Fitting a Minibinder to a Bacterial Ferredoxin

The surface our binder covers on this bacterial ferredoxin is made largely of loops, with short stretches of helix and strand alongside. It presents an isoleucine, a proline, an alanine and a threonine among several acidic side chains. The binder is a helical miniprotein of 74 residues.

The target sequence: MLCRRPAGAGRERHCGGNHQMAKYKIEIDREACIGDNACCDVAPATFEMDDESIAIVTDAAGDEADTILEAAQSCPTEAIILHDVETDEKVWPEG

The starting binder: SSSLRERVIPIIHYIVENGASEENREIIDEFIKFMRDNGFSEEAINLVRNAKTREEAVEAGVKLAKELKAIMAQ

This is the structural model for those sequences.
Amino acid sequence: MLCRRPAGAGRERHCGGNHQMAKYKIEIDREACIGDNACCDVAPATFEMDDESIAIVTDAAGDEADTILEAAQSCPTEAIILHDVETDEKVWPEG
Amino acid sequence: SSSLRERVIPIIHYIVENGASEENREIIDEFIKFMRDNGFSEEAINLVRNAKTREEAVEAGVKLAKELKAIMAQ
């Protein structure tokens, strides 16, 4: 299964509130990312590897929230940072 | 390029999983030799040598990741 989806024109998709299903704001620390592809394997609908072997977010609501958390936890350098969408509290990394 | 990264990735995983201690000193010394042979800084080496907690191990891993990219960009 390929790790990426066809790129859209950006805004033509309207999912009737499906963006409200995202539980996390997802940030990638590009300098910390080592490119081991683990997050893309765990959450292939949310993450993709770019041409520099750095994880990028393709759809913050692409996978279940628990799956996205598992993907973030798979990164040994903690390059994936999760904040709760509603409260803005940092969920991952801990501390 | 991918060869160096492929060798560094398991080192980072090991350090985050196990840290550095007397019990794994020989393994950590092998990582340090590898780092010197491949142009990693003494700062990165000291972070690896002294990574006792998970937070310290992650910090070492981040330093390794940053230096890897700089080395591969040469």

Every structure and binding effect described here is computed, and none has been measured.

At the start, the binder's first helix lays I9, I12, H13 and V16 across the target's I34, D36 and P76. Its fourth helix runs from R54, beside the target's E78, to K66 and K69, beside the target's E31. Each round makes one or more substitutions in the best design so far, which we call the template.

Could you say whether V58W+G61Y+K66H is a favourable change for binding? No, it is predicted to be strongly unfavourable, and the template stays. The binder's V58 rests on the target's T77 and E78, G61 only grazes T77, and K66 forms a salt bridge with the target's E31. The variant cannot be placed reliably, so we have no new contacts to read. Two large rings may crowd the interface, but we cannot assign blame to any one substitution.

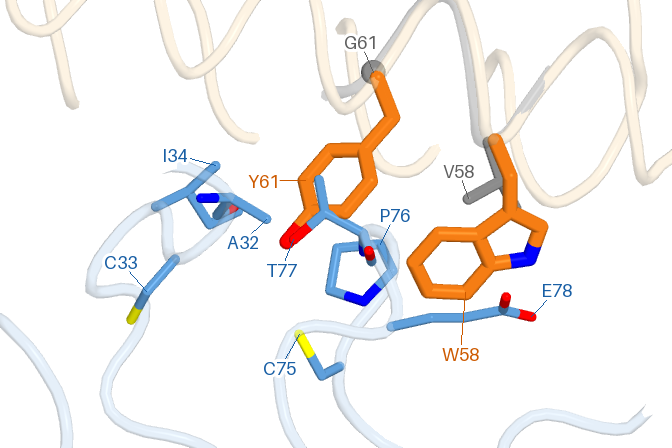
V58W and G61Y laid onto the template's pose near the target's I34, T77 and E78, with old side chains in gray, new ones in orange and target residues in blue. These views use one predicted model apiece and draw its polar contacts as dashes; the text counts only contacts that most of the models share.

Does K69H weaken binding? No, it is predicted to strengthen it, and the variant becomes the template. Like the lysine, the histidine hydrogen bonds to the target's backbone at E31 and C33, but it also lies against E31. The binder's K66 meanwhile loses its salt bridge to that glutamate. The compact ring probably fits snugly enough to outweigh the loss.

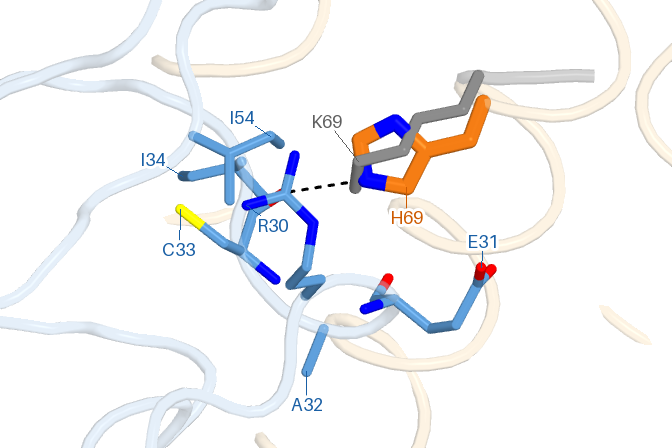
K69H beside the target's R30, E31 and C33.

Might the K66D variant be expected to bind more poorly? Yes, much poorer binding is expected, so K66 stays. Even without its salt bridge, this lysine touches the target's E31, and aspartate puts a negative charge next to that acid. Repulsion is the likely cause, and a new hydrogen bond from the binder's H69 to the target's R30 backbone does not compensate.

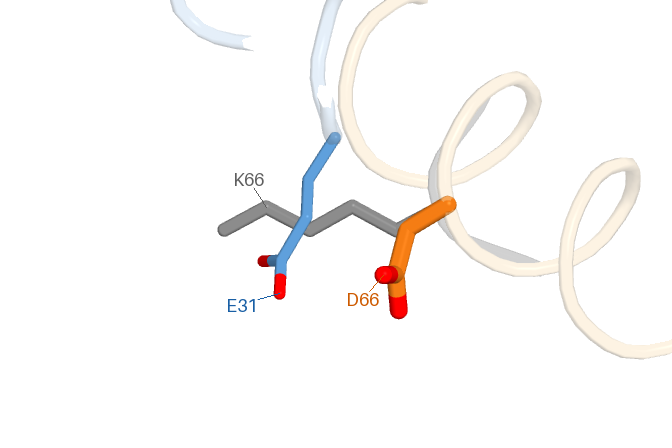
K66D beside the target's E31.

What is the net effect of V58L? A large predicted loss in binding, and we keep the valine. Leucine still touches the target's T77 but loses E78. Elsewhere, the binder's I12 leaves the target's P76, and H69 gives up its bond to the target's E31 backbone while gaining contact with I54. Such scattered changes suggest that one extra carbon and a different branching shift how the whole binder sits.

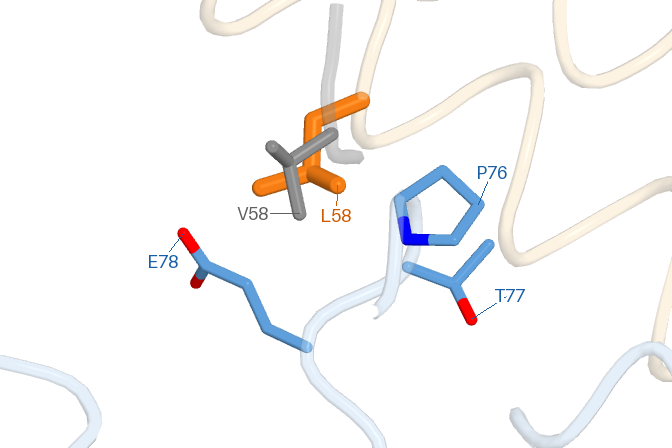
V58L near the target's P76, T77 and E78.

Does R5K+I9L+V58A make the binder stickier? No, it is modelled as far less sticky and is set aside. In the template, R5 hydrogen bonds to the target's I34 backbone, I9 covers the target's I34 and D36, and V58 meets T77 and E78. The variant finds no dependable position on the target. Each substitution looks mild, yet each changes reach or shape, and we cannot separate their effects.

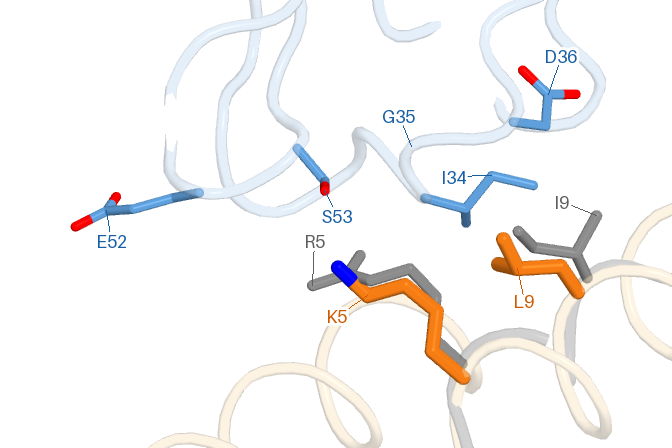
I9L and R5K laid onto the template's pose near the target's I34, D36 and S53.

Would you rate V62R as positive, negative or null for affinity? Positive, by prediction, and it joins the template. Arginine keeps the valine's contacts with the target's A32 and T77. It also reaches from the fourth helix to form a salt bridge with the target's D29 and hydrogen bonds to the backbone of T77 and E78. Its hydrocarbon stem seems to do the valine's job while its charged tip finds polar partners.

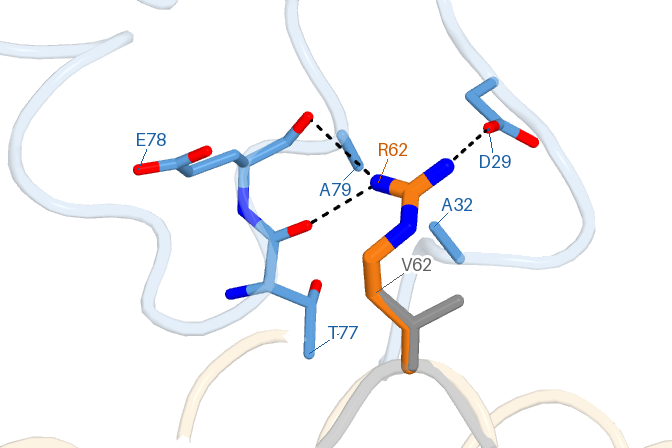
V62R among the target's D29, A32, T77 and E78.

Could you tell me whether R54E is favourable? No, it is predicted to be unfavourable, and R54 remains. The arginine forms a salt bridge with the target's E78, whereas glutamate makes no lasting contact with the target. Losing that attraction is the simplest explanation.

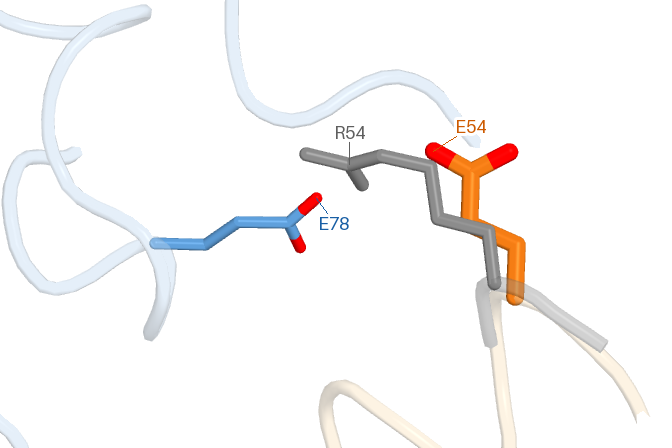
R54E near the target's E78.

Does R62Y weaken binding? Yes, the prediction is that it weakens it greatly, so arginine stays. Tyrosine touches only the target's A32, giving up the D29 salt bridge, the backbone hydrogen bonds and the packing against T77. The binder's V58 also slips off T77, although H13 gains packing against the target's D36. A neutral ring apparently cannot replace a flexible, positively charged hydrogen bond donor here.

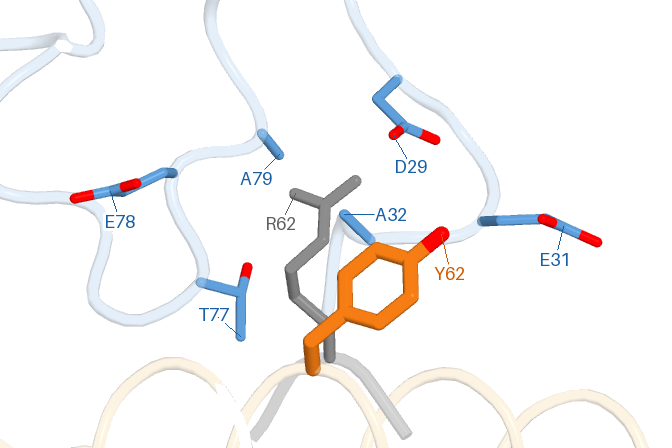
R62Y among the target's D29, A32, T77 and E78.

Might we expect A65E to bind more poorly? Yes, far poorer binding is expected, and the template is unchanged. This alanine on the fourth helix sits directly against the target's A32, and with glutamate the complex has no trustworthy arrangement. Both size and charge could matter, since a longer, acidic side chain enters a close contact on an acidic surface.

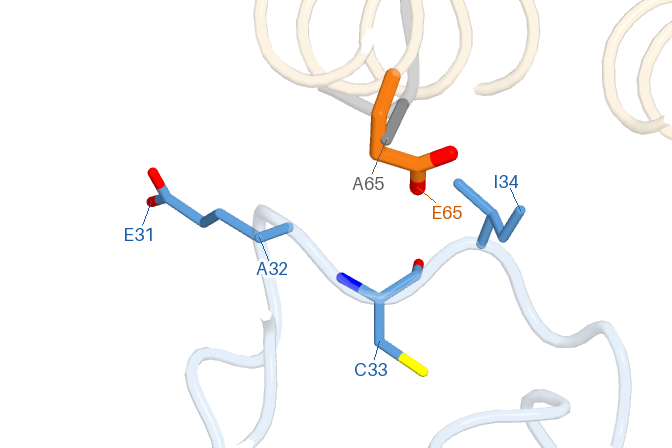
A65E beside the target's E31, A32 and I34.

What is the net effect of altering the template with H13K? No net effect on binding is predicted, so we keep the histidine. On the first helix, H13 hydrogen bonds to the target's D36 and leans on P76. Lysine touches both and forms a salt bridge with D36. The trade may be even because exposed charges are already well served by water, so a new salt bridge need not bring a gain.

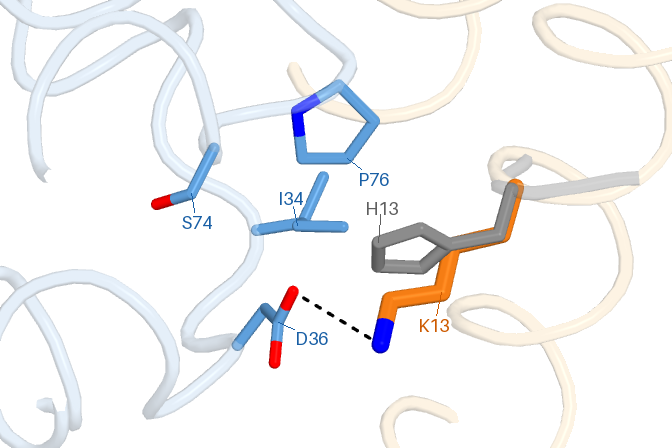
H13K near the target's D36 and P76.

Does A65I make the binder stickier? No, it is computed to be much less sticky, and alanine stays. Where the alanine's methyl group meets the target's A32, isoleucine leaves the binder with no reliable placement. Since both an acidic and a hydrophobic replacement fare badly, lack of room is the likeliest shared cause.

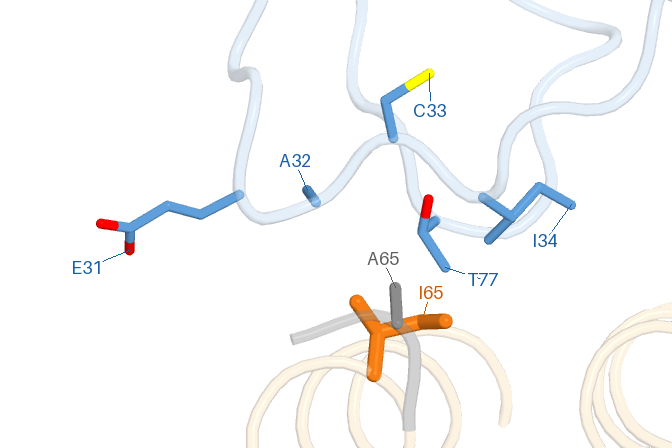
A65I near the target's A32, I34 and T77.

How would you rate H69G for affinity: positive, negative or null? Negative, as modelled, and H69 is retained. In this template the histidine hydrogen bonds to the target's backbone at R30 and C33 and rests against E31. Glycine holds none of these contacts and may also loosen the helix. A new hydrogen bond between the backbones of the binder's K66 and the target's E31 does not make up the difference.

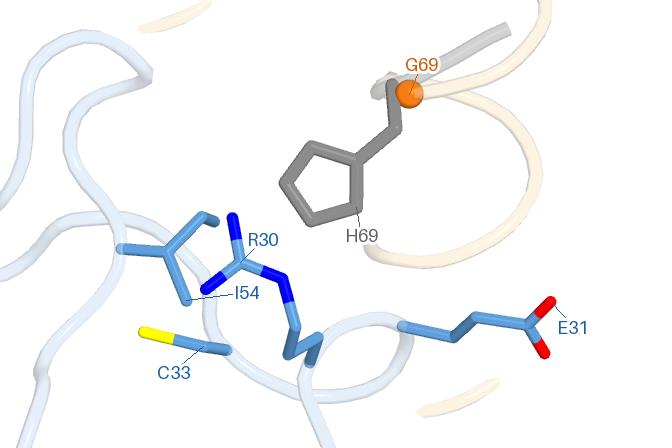
H69G beside the target's R30, E31 and C33.

May I ask whether I12Y is a favourable change? No, it is predicted to be very unfavourable, and we keep I12. From the first helix, this isoleucine lies against the target's I34 and P76, a good match of nonpolar surfaces. The tyrosine variant has no convincing bound position. Its long ring and polar hydroxyl probably cannot be accommodated there.

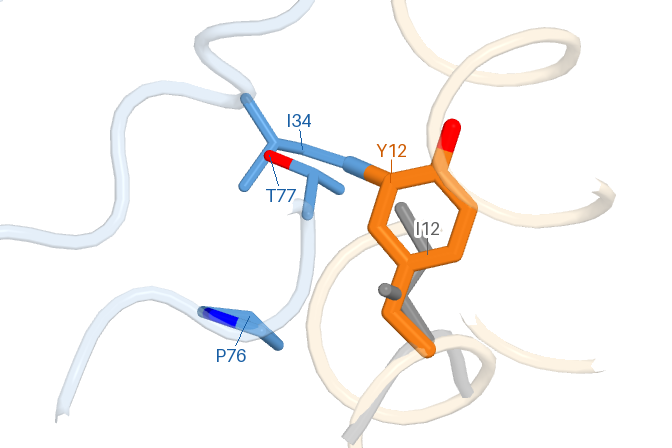
I12Y near the target's I34, P76 and T77.

Does V58H+R62W+A65F weaken binding? Yes, severely in the prediction, and none of it is carried forward. These substitutions replace the valine against the target's T77 and E78, the arginine paired with D29, and the alanine against A32. No reliable complex emerges. Three rings on one helix face plausibly cause crowding, which agrees with earlier rounds at these positions, though their separate shares are unknown.

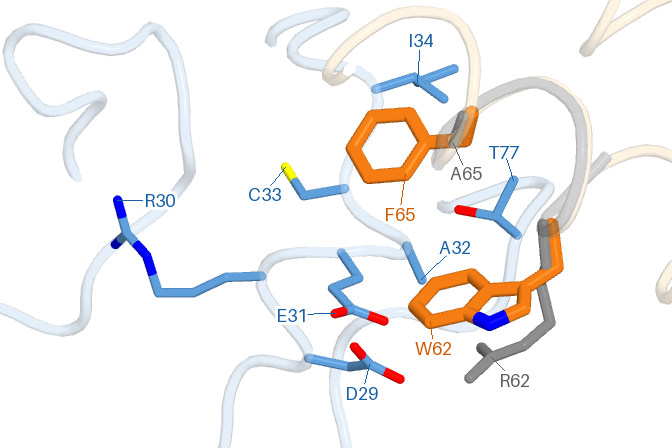
R62W and A65F laid onto the template's pose near the target's D29, A32, I34 and T77.

Might H13F+I32A+M35L be expected to bind more poorly? No, it is expected to bind better, and it becomes the template. Phenylalanine gives up the histidine's hydrogen bond to the target's D36 and lies against both D36 and P76. The binder's positions 32 and 35, in its second helix, have no persistent target contact before or after. The gain could come from the ring's packing, from adjustments within the binder, or from both.

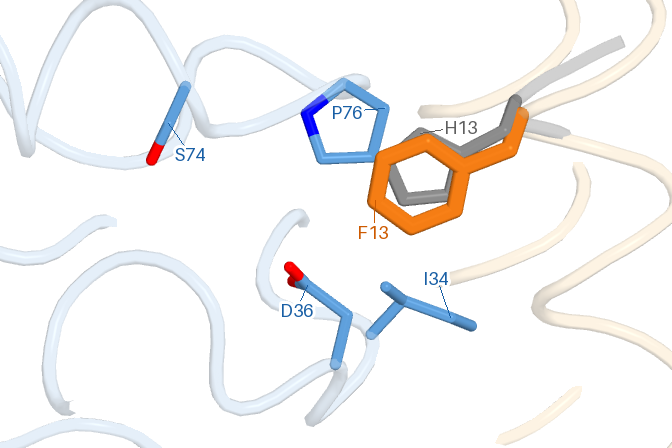
H13F near the target's I34, D36 and P76.

What is the net effect of F13Y? Essentially none on predicted binding, so phenylalanine stays. Tyrosine keeps the packing against the target's D36 and P76 and adds a hydrogen bond to D36. That bond may only repay the cost of taking the hydroxyl out of water.

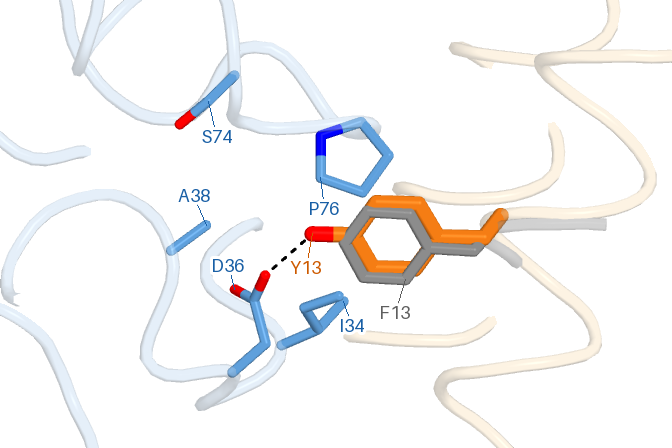
F13Y near the target's D36, A38 and P76.

The best design overall carries H13F+I32A+M35L+V62R+K69H. It is predicted to bind far better than the starting design, and its interface is modelled with confidence.

Its sequence: SSSLRERVIPIIFYIVENGASEENREIIDEFAKFLRDNGFSEEAINLVRNAKTREEAVEAGRKLAKELHAIMAQ

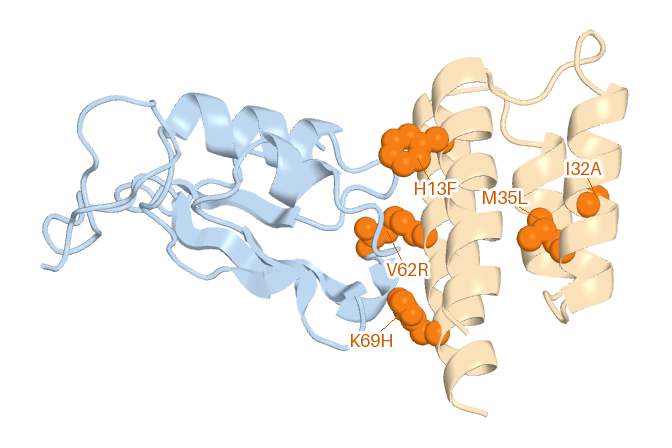
The whole final complex, with the target in pale blue, the binder in pale orange and the side chains that differ from the start as orange spheres.

So what does this target want from a binder? On the first helix, the predictions favour nonpolar side chains, I9, I12 and V16, over the target's I34 and P76, with the binder's R5 bonding to the I34 backbone. Binder position 13 is more tolerant. Phenylalanine and tyrosine do about equally well, though phenylalanine's advantage over histidine is seen only alongside I32A+M35L.

On the fourth helix, the predictions favour valine at 58 and alanine at 65, where space appears tight. They favour arginine at 62 to reach the target's D29 and the backbone of T77 and E78, and histidine at 69 to bond with the target's backbone around E31. Positive side chains at binder positions 54 and 66 suit the target's nearby E78 and E31. What they advise against in the binder is an acid at 54, 65 or 66, extra bulk at 12, 58 or 65, and giving up the hydrogen bonding side chains at 62 and 69.